# Designing a minibinder against a cupin domain

A methionine, with its long and flexible hydrophobic side chain, marks the binding site on this cupin type-2 domain-containing protein from Bacteroidota. It lies in a loop beside several β-strands, and a helical minibinder of 92 residues is modelled across both. All structures and outcomes described here are computed, not measured.

Target sequence: MKHLILIPCILFSMLANAQLRQPMEEITEPADLETIKVQKLYEDSLNTTYVIWVRTEVPKHYHAEHTETIYVLEGIGLMTLGDQVFNIVSGDLLVVPFGTPHSVKTMSKDPLKVISVQSPFFDGSDRIPVK

Starting binder sequence: MTKEEKEEDYAEKIAMLLGSMLPQVPSASRFRKFAKTIKKMLRALRDSDSPKIKKKYKKYAKKFVKLTKYFKKKFKESDDQDYFDSVIKEFQ

Structure prediction before any mutation:
């Protein structure tokens, strides 16, 4: 009896967390956002997909074994990607190849909001700081 | 951060965006994306209690209006003329 009750609760929780269609305009920044918030939207063995809010900056780093695709939903950033420097705005798509140093500084009053897709599966540990 | 430190940060960001926009704005649509945040930050400077910050507001609002007039002319064929005019009216 205890096992049957637990099974429905687990399935409901998994379905709530694994929404395959999400209206991104309804996913809003956390009330206590001070610097950056990373929220996982989906994952499997082939990718990990996040929404990320950047109020301040993401310091320079690279991913040794992941390619990161970034789609800008809201705000403006100053992007350093390899040896290039440019602004990013909503509707921009960026590809960060593995091993490529990159950083972003938020240039808008509201946080930079992006979709980030890491390929393959990403547990957060493949983030190598650069000076 | 204090209120004035945040306002100084906005002023710096406005200056950087205004200084770099020209080669990065190929369309009225892209202009609107830069303008959205510049307007918000300028309004914050305009509402400041600091005379130093209000002086920066006047400087950057004037530069933003000048740049907006340039893009209004550059994109005169687009359906965005009322938008350009609204920016000029607000910050002139």
């Amino acid at each position: 009896m205890k096992h049957l009750i637990l099974i429905p609760c687990i399935l409901f929780s998994m379905l709530a967390n694994a929404q395959l269609r999400q209206p991104m305009e309804e996913i809003t920044e956390p009330a206590d956002l001070e610097t950056i918030k990373v929220q996982k939207l989906y994952e499997d063995s082939l990718n990990t997909t996040y929404v990320i809010w950047v109020r301040t900056e993401v310091p320079k780093h690279y991913h040794a074994e992941h390619t990161e695709t970034i789609y800008v939903l809201e705000g403006i950033g100053l992007m350093t990607l390899g040896d290039q420097v440019f602004n990013i705005v909503s509707g921009d798509l960026l590809v960060v190849p593995f091993g490529t140093p990159h950083s972003v500084k938020t240039m808008s009053k509201d946080p930079l909001k992006v979709i980030s897709v890491q390929s393959p599966f990403f547990d957060g540990s493949d983030r190598i700081p650069v000076k | 951060m204090t209120k004035e430190e945040k306002e100084e940060d906005y002023a710096e960001k406005i200056a950087m965006l205004l200084g770099s926009m020209l080669p990065q704005v190929p369309s009225a649509s892209r202009f609107r994306k830069f303008a959205k945040t510049i307007k918000k930050m300028l309004r914050a400077l305009r509402d400041s209690d600091s005379p130093k910050i209000k002086k920066k507001y006047k400087k950057y609002a004037k530069k933003f209006v000048k740049l907006t007039k340039y893009f209004k002319k550059k994109f005169k064929e687009s359906d965005d003329q009322d938008y350009f005019d609204s920016v000029i009216k607000e910050f002139q």

The methionine is target M107, which meets K13, M16 and L17 of binder helix 1. Binder helix 2 runs past target D92, S90, V89, I76, K109 and D110. Each round makes one or two substitutions in the template, meaning the best design so far.

## Helix 1 and the binder loop

In round 1, L17F+A44R is evaluated for binding, and the prediction is strongly unfavorable. Binder L17 packs against target M107, while A44 on helix 2 has no stable contact. The variant yields no reliable model of the complex, so neither the larger ring nor the added charge can be singled out.

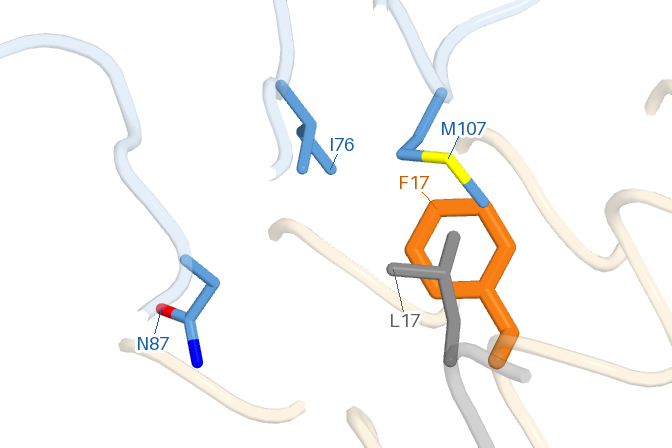
L17F near target I76, N87 and M107, with the old side chain gray, the new one orange and the target's residues blue. Only one of the repeated predictions is pictured each time, with dashes for its possible hydrogen bonds; the text goes by what most predictions agree on, which may be fewer bonds.

The Y10F mutant of round 2 looks like a wash for predicted binding, and the template stands. Either ring rests against target K109, which suggests that the tyrosine hydroxyl contributes little.

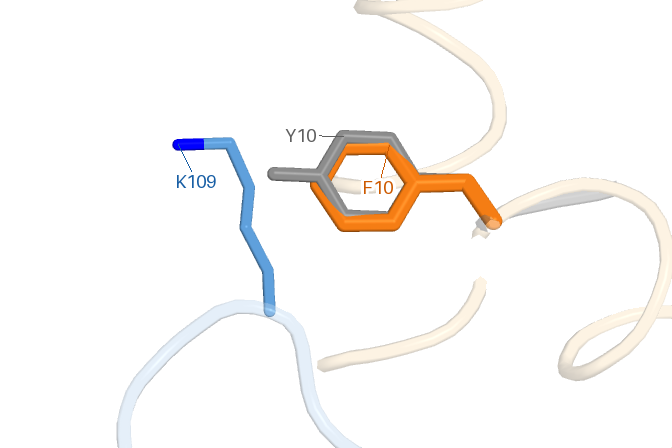
Y10F beside target K109.

Introduced in round 3, Q24E+P26K is an improvement for predicted binding and becomes the template. Both positions lie in the binder loop. Like the glutamine, E24 packs on target N87 and hydrogen-bonds to it, backbone included, while position 26 stays clear of the target. Elsewhere, binder F34 loses target I76, and binder T37 and K40 lose contacts with target K109. The contacts do not explain the gain.

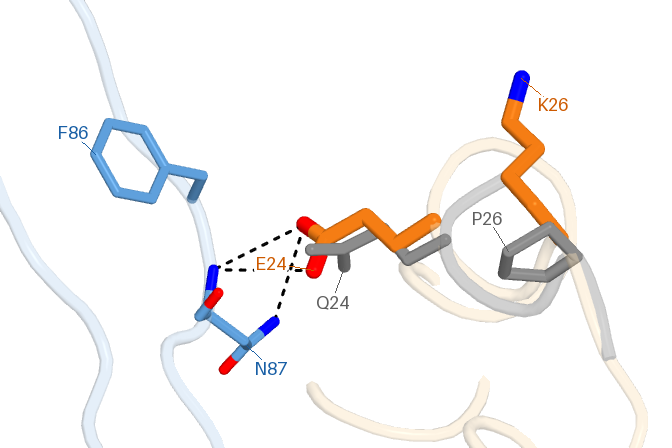
Q24E+P26K with target F86 and N87.

## Where the two helices meet the target

Round 4 gives mutant Y10W+K33F, whose predicted binding is greatly diminished. W10 still leans on target K109. On helix 2, F33 packs against target V89 and S90 but cannot reproduce the lysine's hydrogen bond to the S90 backbone. Extra packing appears at target I76 and S108, yet it seems not to compensate for the lost bond or the added bulk.

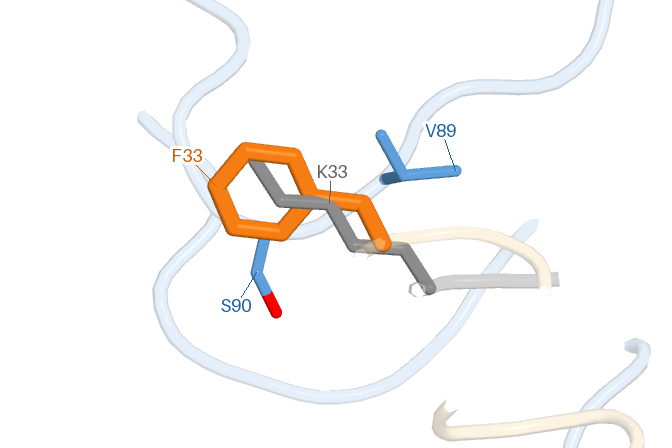
K33F with target V89 and S90.

Round 5 evaluates Y10E+K13H, and the computed verdict is unfavorable. E10 adds a salt bridge to target K109. H13 packs on target K105 and M107 and hydrogen-bonds to the M107 backbone, whereas the lysine bonds to that of T106. Binder L17 and F34 also gain target I76. The lysine's reach may matter more than these additions, although the loss of the ring at position 10 could also be responsible.

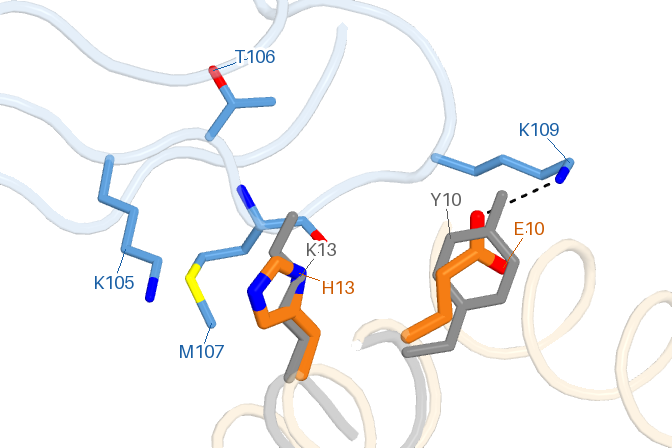
Y10E+K13H with target K105, T106, M107 and K109.

The S20T+R30Y mutant of round 6 looks like a long step backward in predicted binding. T20 on helix 1 retains the serine's hydrogen bond to target N87. Y30 on helix 2 packs on target V89, but replaces the arginine's salt bridge to target D92 with a hydrogen bond. The lost charge pairing is a plausible cause, though threonine's extra methyl may contribute.

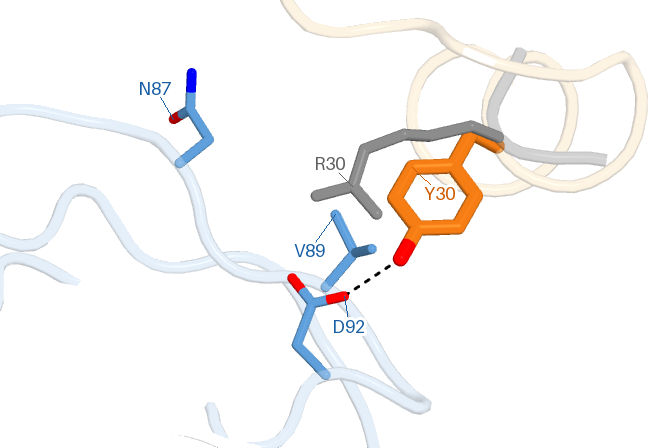
R30Y with target N87, V89 and D92.

Introduced in round 7, M16Q+K40R is a neutral change for predicted binding and is not retained. Q16 keeps target M107 and also reaches L78. R40 preserves the salt bridge to target D110 and packs on K109, bringing two positive charges together. The new packing and the repulsion may offset each other.

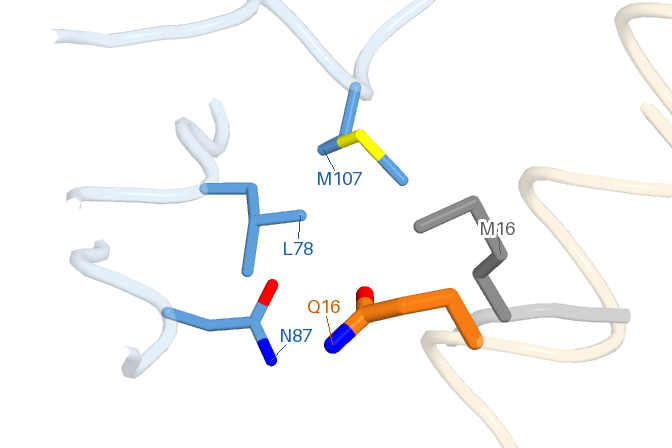
M16Q with target L78, N87 and M107.

For the round 8 mutant, K13V+F34L, predicted binding falls sharply. In the template, K13 joins target M107 and the T106 backbone, and F34 on helix 2 covers target N87 and V89. No dependable pose emerges for the variant. Valine has no side-chain hydrogen-bond donor and leucine lacks a broad aromatic face, so either could be at fault.

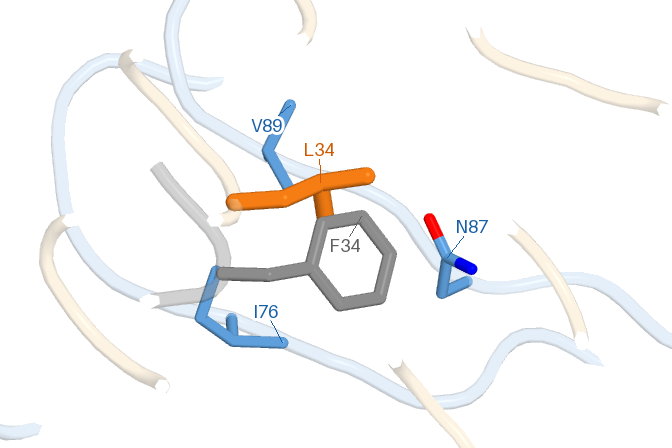
F34L with target I76, N87 and V89.

In round 9, M41F is assessed alone, and the prediction is strongly unfavorable. M41 on helix 2 only grazes target M107 and K109, yet with phenylalanine the binder can no longer be placed with confidence. A rigid ring may not fit where a flexible methionine does.

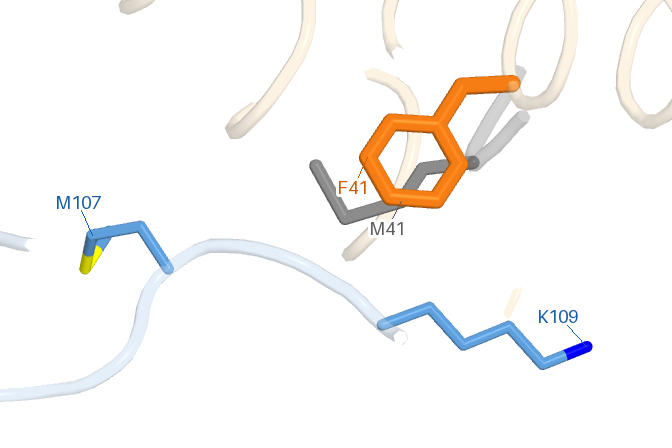
M41F with target M107 and K109.

## The strand surface and its margins

The E24H mutant of round 10 looks like a major step backward for modelled binding. Histidine merely brushes target N87, losing the glutamate's hydrogen bonds, although the helix 2 contacts lost in round 3 return. Glutamine and glutamate both make those bonds, so their shared length and flexibility may suit this loop position better than a ring.

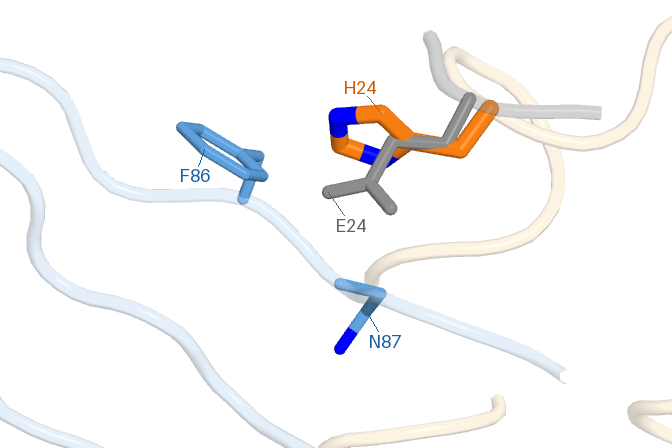
E24H with target F86 and N87.

Introduced in round 11, L17M+K33I is a setback for predicted binding. M17 lies against target M107 much as leucine does. I33 packs on target I76 and V89 but forfeits the hydrogen bond to the S90 backbone. Both hydrophobic replacements of K33 lose this bond and fare worse, which suggests that it matters, though neither is tested alone.

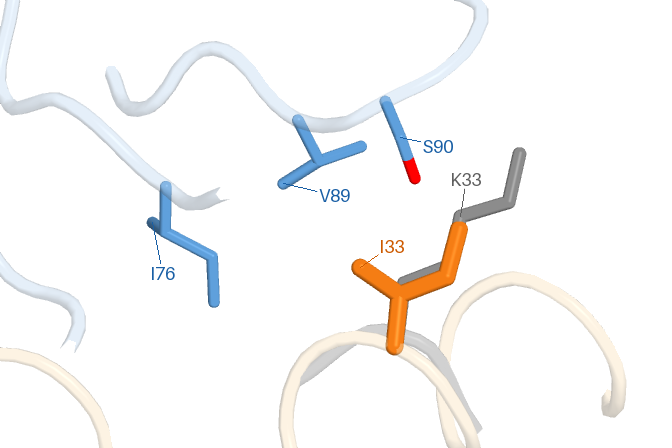
K33I with target I76, V89 and S90.

Round 12 gives mutant F34Y+Y60L, with enhanced predicted binding, and it becomes the template. Y34 keeps target V89, adds I76 and hydrogen-bonds to N87, while position 60 on helix 3 has no lasting target contact. Binder R30 gains packing on target V89, and T37 and K40 recover their contacts with target K109. A ring with a polar tip plausibly suits this mixed surface, but Y60L may share the credit.

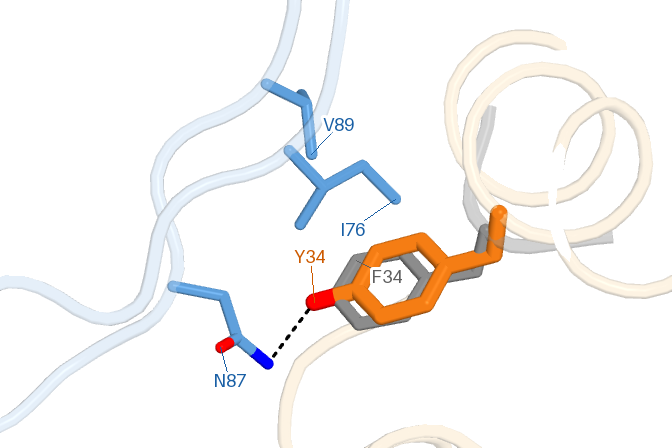
F34Y with target I76, N87 and V89.

Round 13 evaluates Y34E+M41Q, and the computed call is strongly unfavorable. The template's Y34 spans target I76, V89 and N87, and M41 now packs on target K109. The variant has no trustworthy pose. Both substitutions put polar groups where nonpolar surfaces meet, which may be the difficulty.

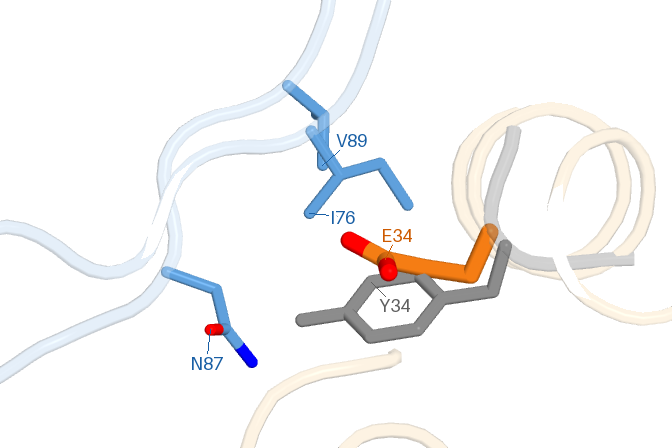
Y34E, laid onto the earlier design's pose, with target I76, N87 and V89.

The K13E+Y34L mutant of round 14 looks like a large step backward in predicted binding, and its placement on the target is unresolved. It reverses the charge beside target T106 and M107 and removes the ring and hydroxyl facing I76, V89 and N87. As in round 8, positions 13 and 34 change together, so their effects cannot be separated.

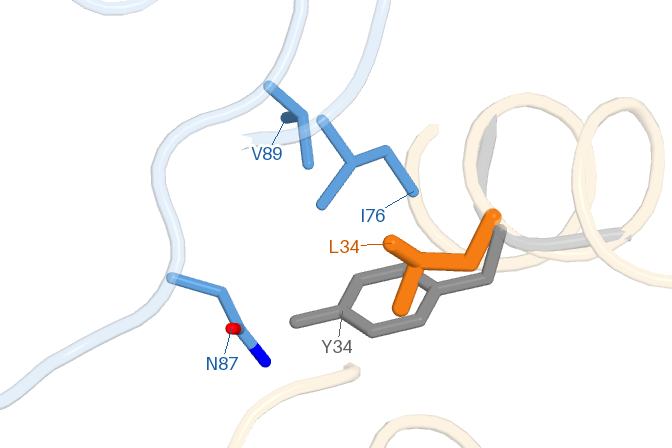
Y34L, laid onto the earlier design's pose, with target I76, N87 and V89.

## Helix 2 and its neighboring loop

Introduced in round 15, R30N+T37I is a severe setback for predicted binding. The short, neutral N30 loses target D92 and scarcely reaches V89. I37 still packs on target I76 and S108, but lacks the hydroxyl for threonine's hydrogen bond to the K109 backbone. Binder E24 also loses contacts with target N87, and binder K40 with target K109. The loss of polar anchors at both edges of the site probably accounts for the decline.

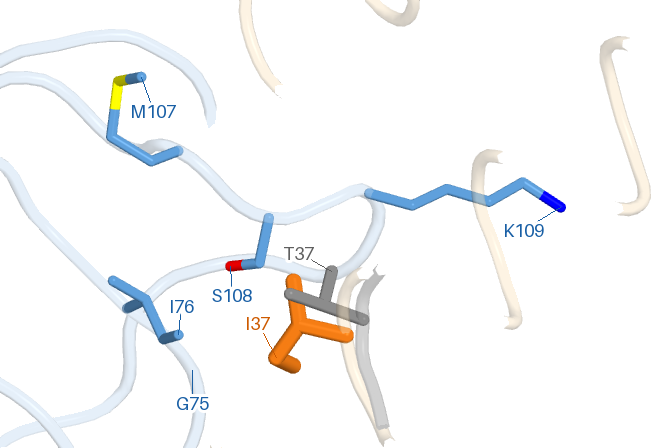
T37I with target G75, I76, M107, S108 and K109.

In round 16, mutant A44D shows enhanced predicted binding and is carried forward as the template. Where alanine has no stable contact, aspartate forms a salt bridge with target K109, although binder K40 no longer packs on that lysine. Charge complementarity is the likely explanation, and it agrees with the poor showing of the round 1 variant carrying arginine here.

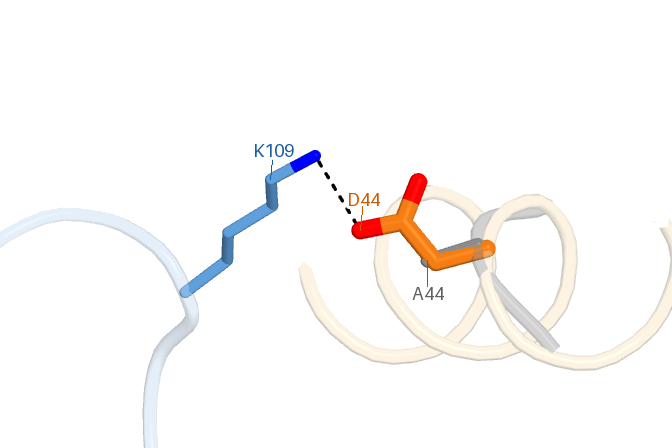
A44D beside target K109.

Round 17 assesses R30L+Y34V, and the prediction is strongly unfavorable. L30 keeps target V89 but cannot pair with D92. V34 touches only target I76, giving up V89 and N87, and binder Y10 and M41 lose their packing on target K109. Small hydrophobic side chains appear unable to cover this surface or satisfy its polar groups.

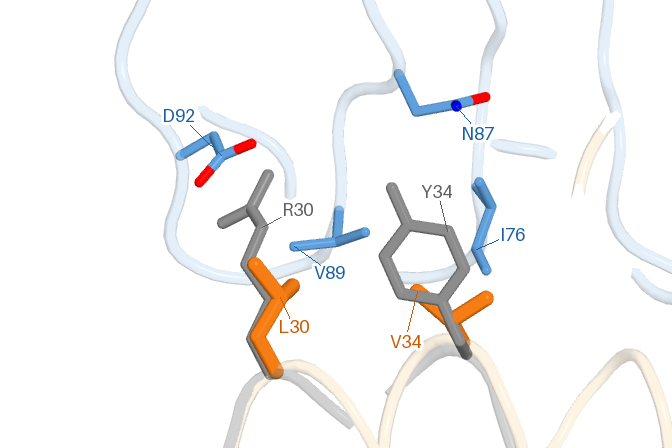
R30L+Y34V with target I76, N87, V89 and D92.

The R30Y mutant of round 18 looks like a step backward for predicted binding. Packing on target V89 persists, but the salt bridge to D92 again becomes a hydrogen bond. This isolates one substitution from round 6, albeit in a later template, and supports the inference that D92 prefers a positive partner.

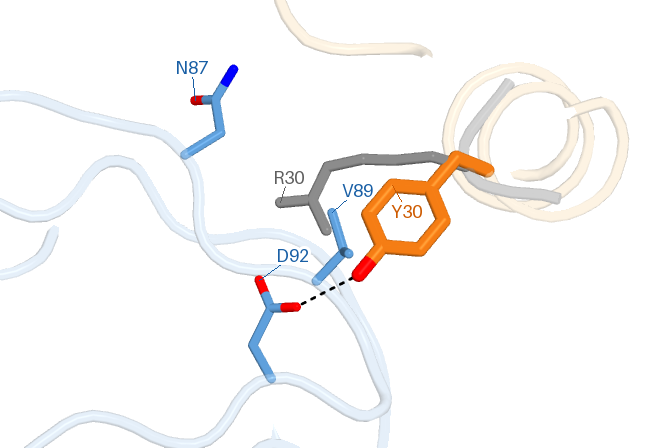
R30Y with target N87, V89 and D92.

Introduced in round 19, K26D is a neutral change for predicted binding, and the template keeps its lysine. Neither side chain engages the target, so charge at this loop position appears to matter little.

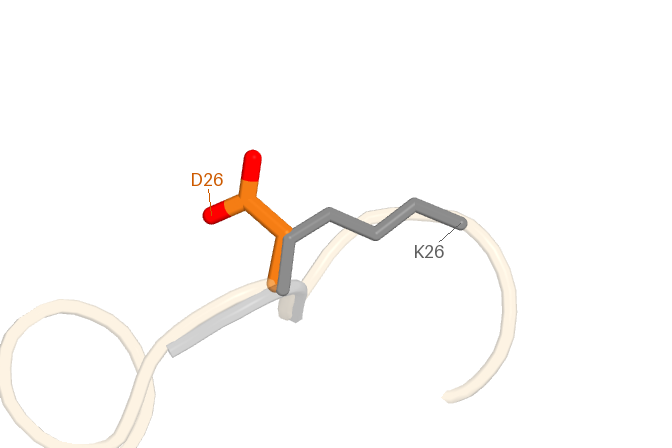
K26D, with no target residue close enough to be drawn.

## What the target asks of a binder

The best design is the round 16 template, carrying Q24E+P26K+F34Y+A44D+Y60L. Its predicted binding is far better than that of the starting design, and its interface is modelled with confidence.

Final binder sequence: MTKEEKEEDYAEKIAMLLGSMLPEVKSASRFRKYAKTIKKMLRDLRDSDSPKIKKKYKKLAKKFVKLTKYFKKKFKESDDQDYFDSVIKEFQ

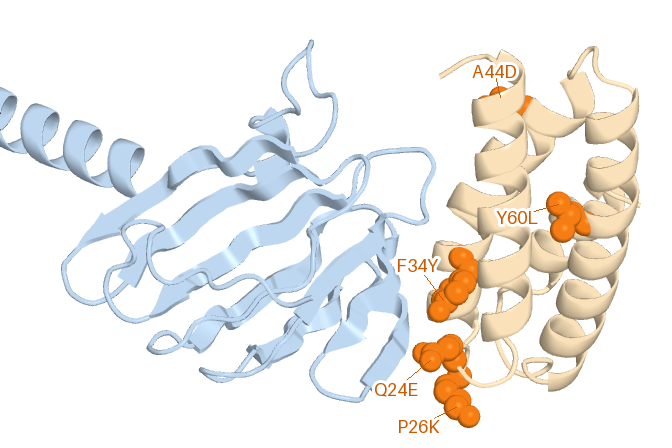
The whole final complex, with the target pale blue, the binder pale orange and the side chains that differ from the start as orange spheres.

The predictions favor a nonpolar center bordered by matched polar groups. At binder position 34 they favor an aromatic ring over target I76 and V89, preferably a tyrosine that also bonds to N87. Binder M16 and L17 cover target M107, while M41 and a ring at position 10 rest on target K109. The favored charges are arginine at 30 for target D92, lysine or arginine at 40 for D110, and aspartate at 44 for K109.

The favored designs also keep hydrogen bonds from binder K13, K33 and T37 to the target backbone, and from S20 to target N87, although these positions are varied only in paired substitutions. Glutamate or glutamine is preferred at 24, even though E24 makes no steady contact in the final model.

The predictions argue against phenylalanine at 41, histidine at 24 and a neutral residue at 30. With less certainty, they also disfavor removing the ring at 34 or trading hydrogen bonds to the target backbone for hydrophobic bulk.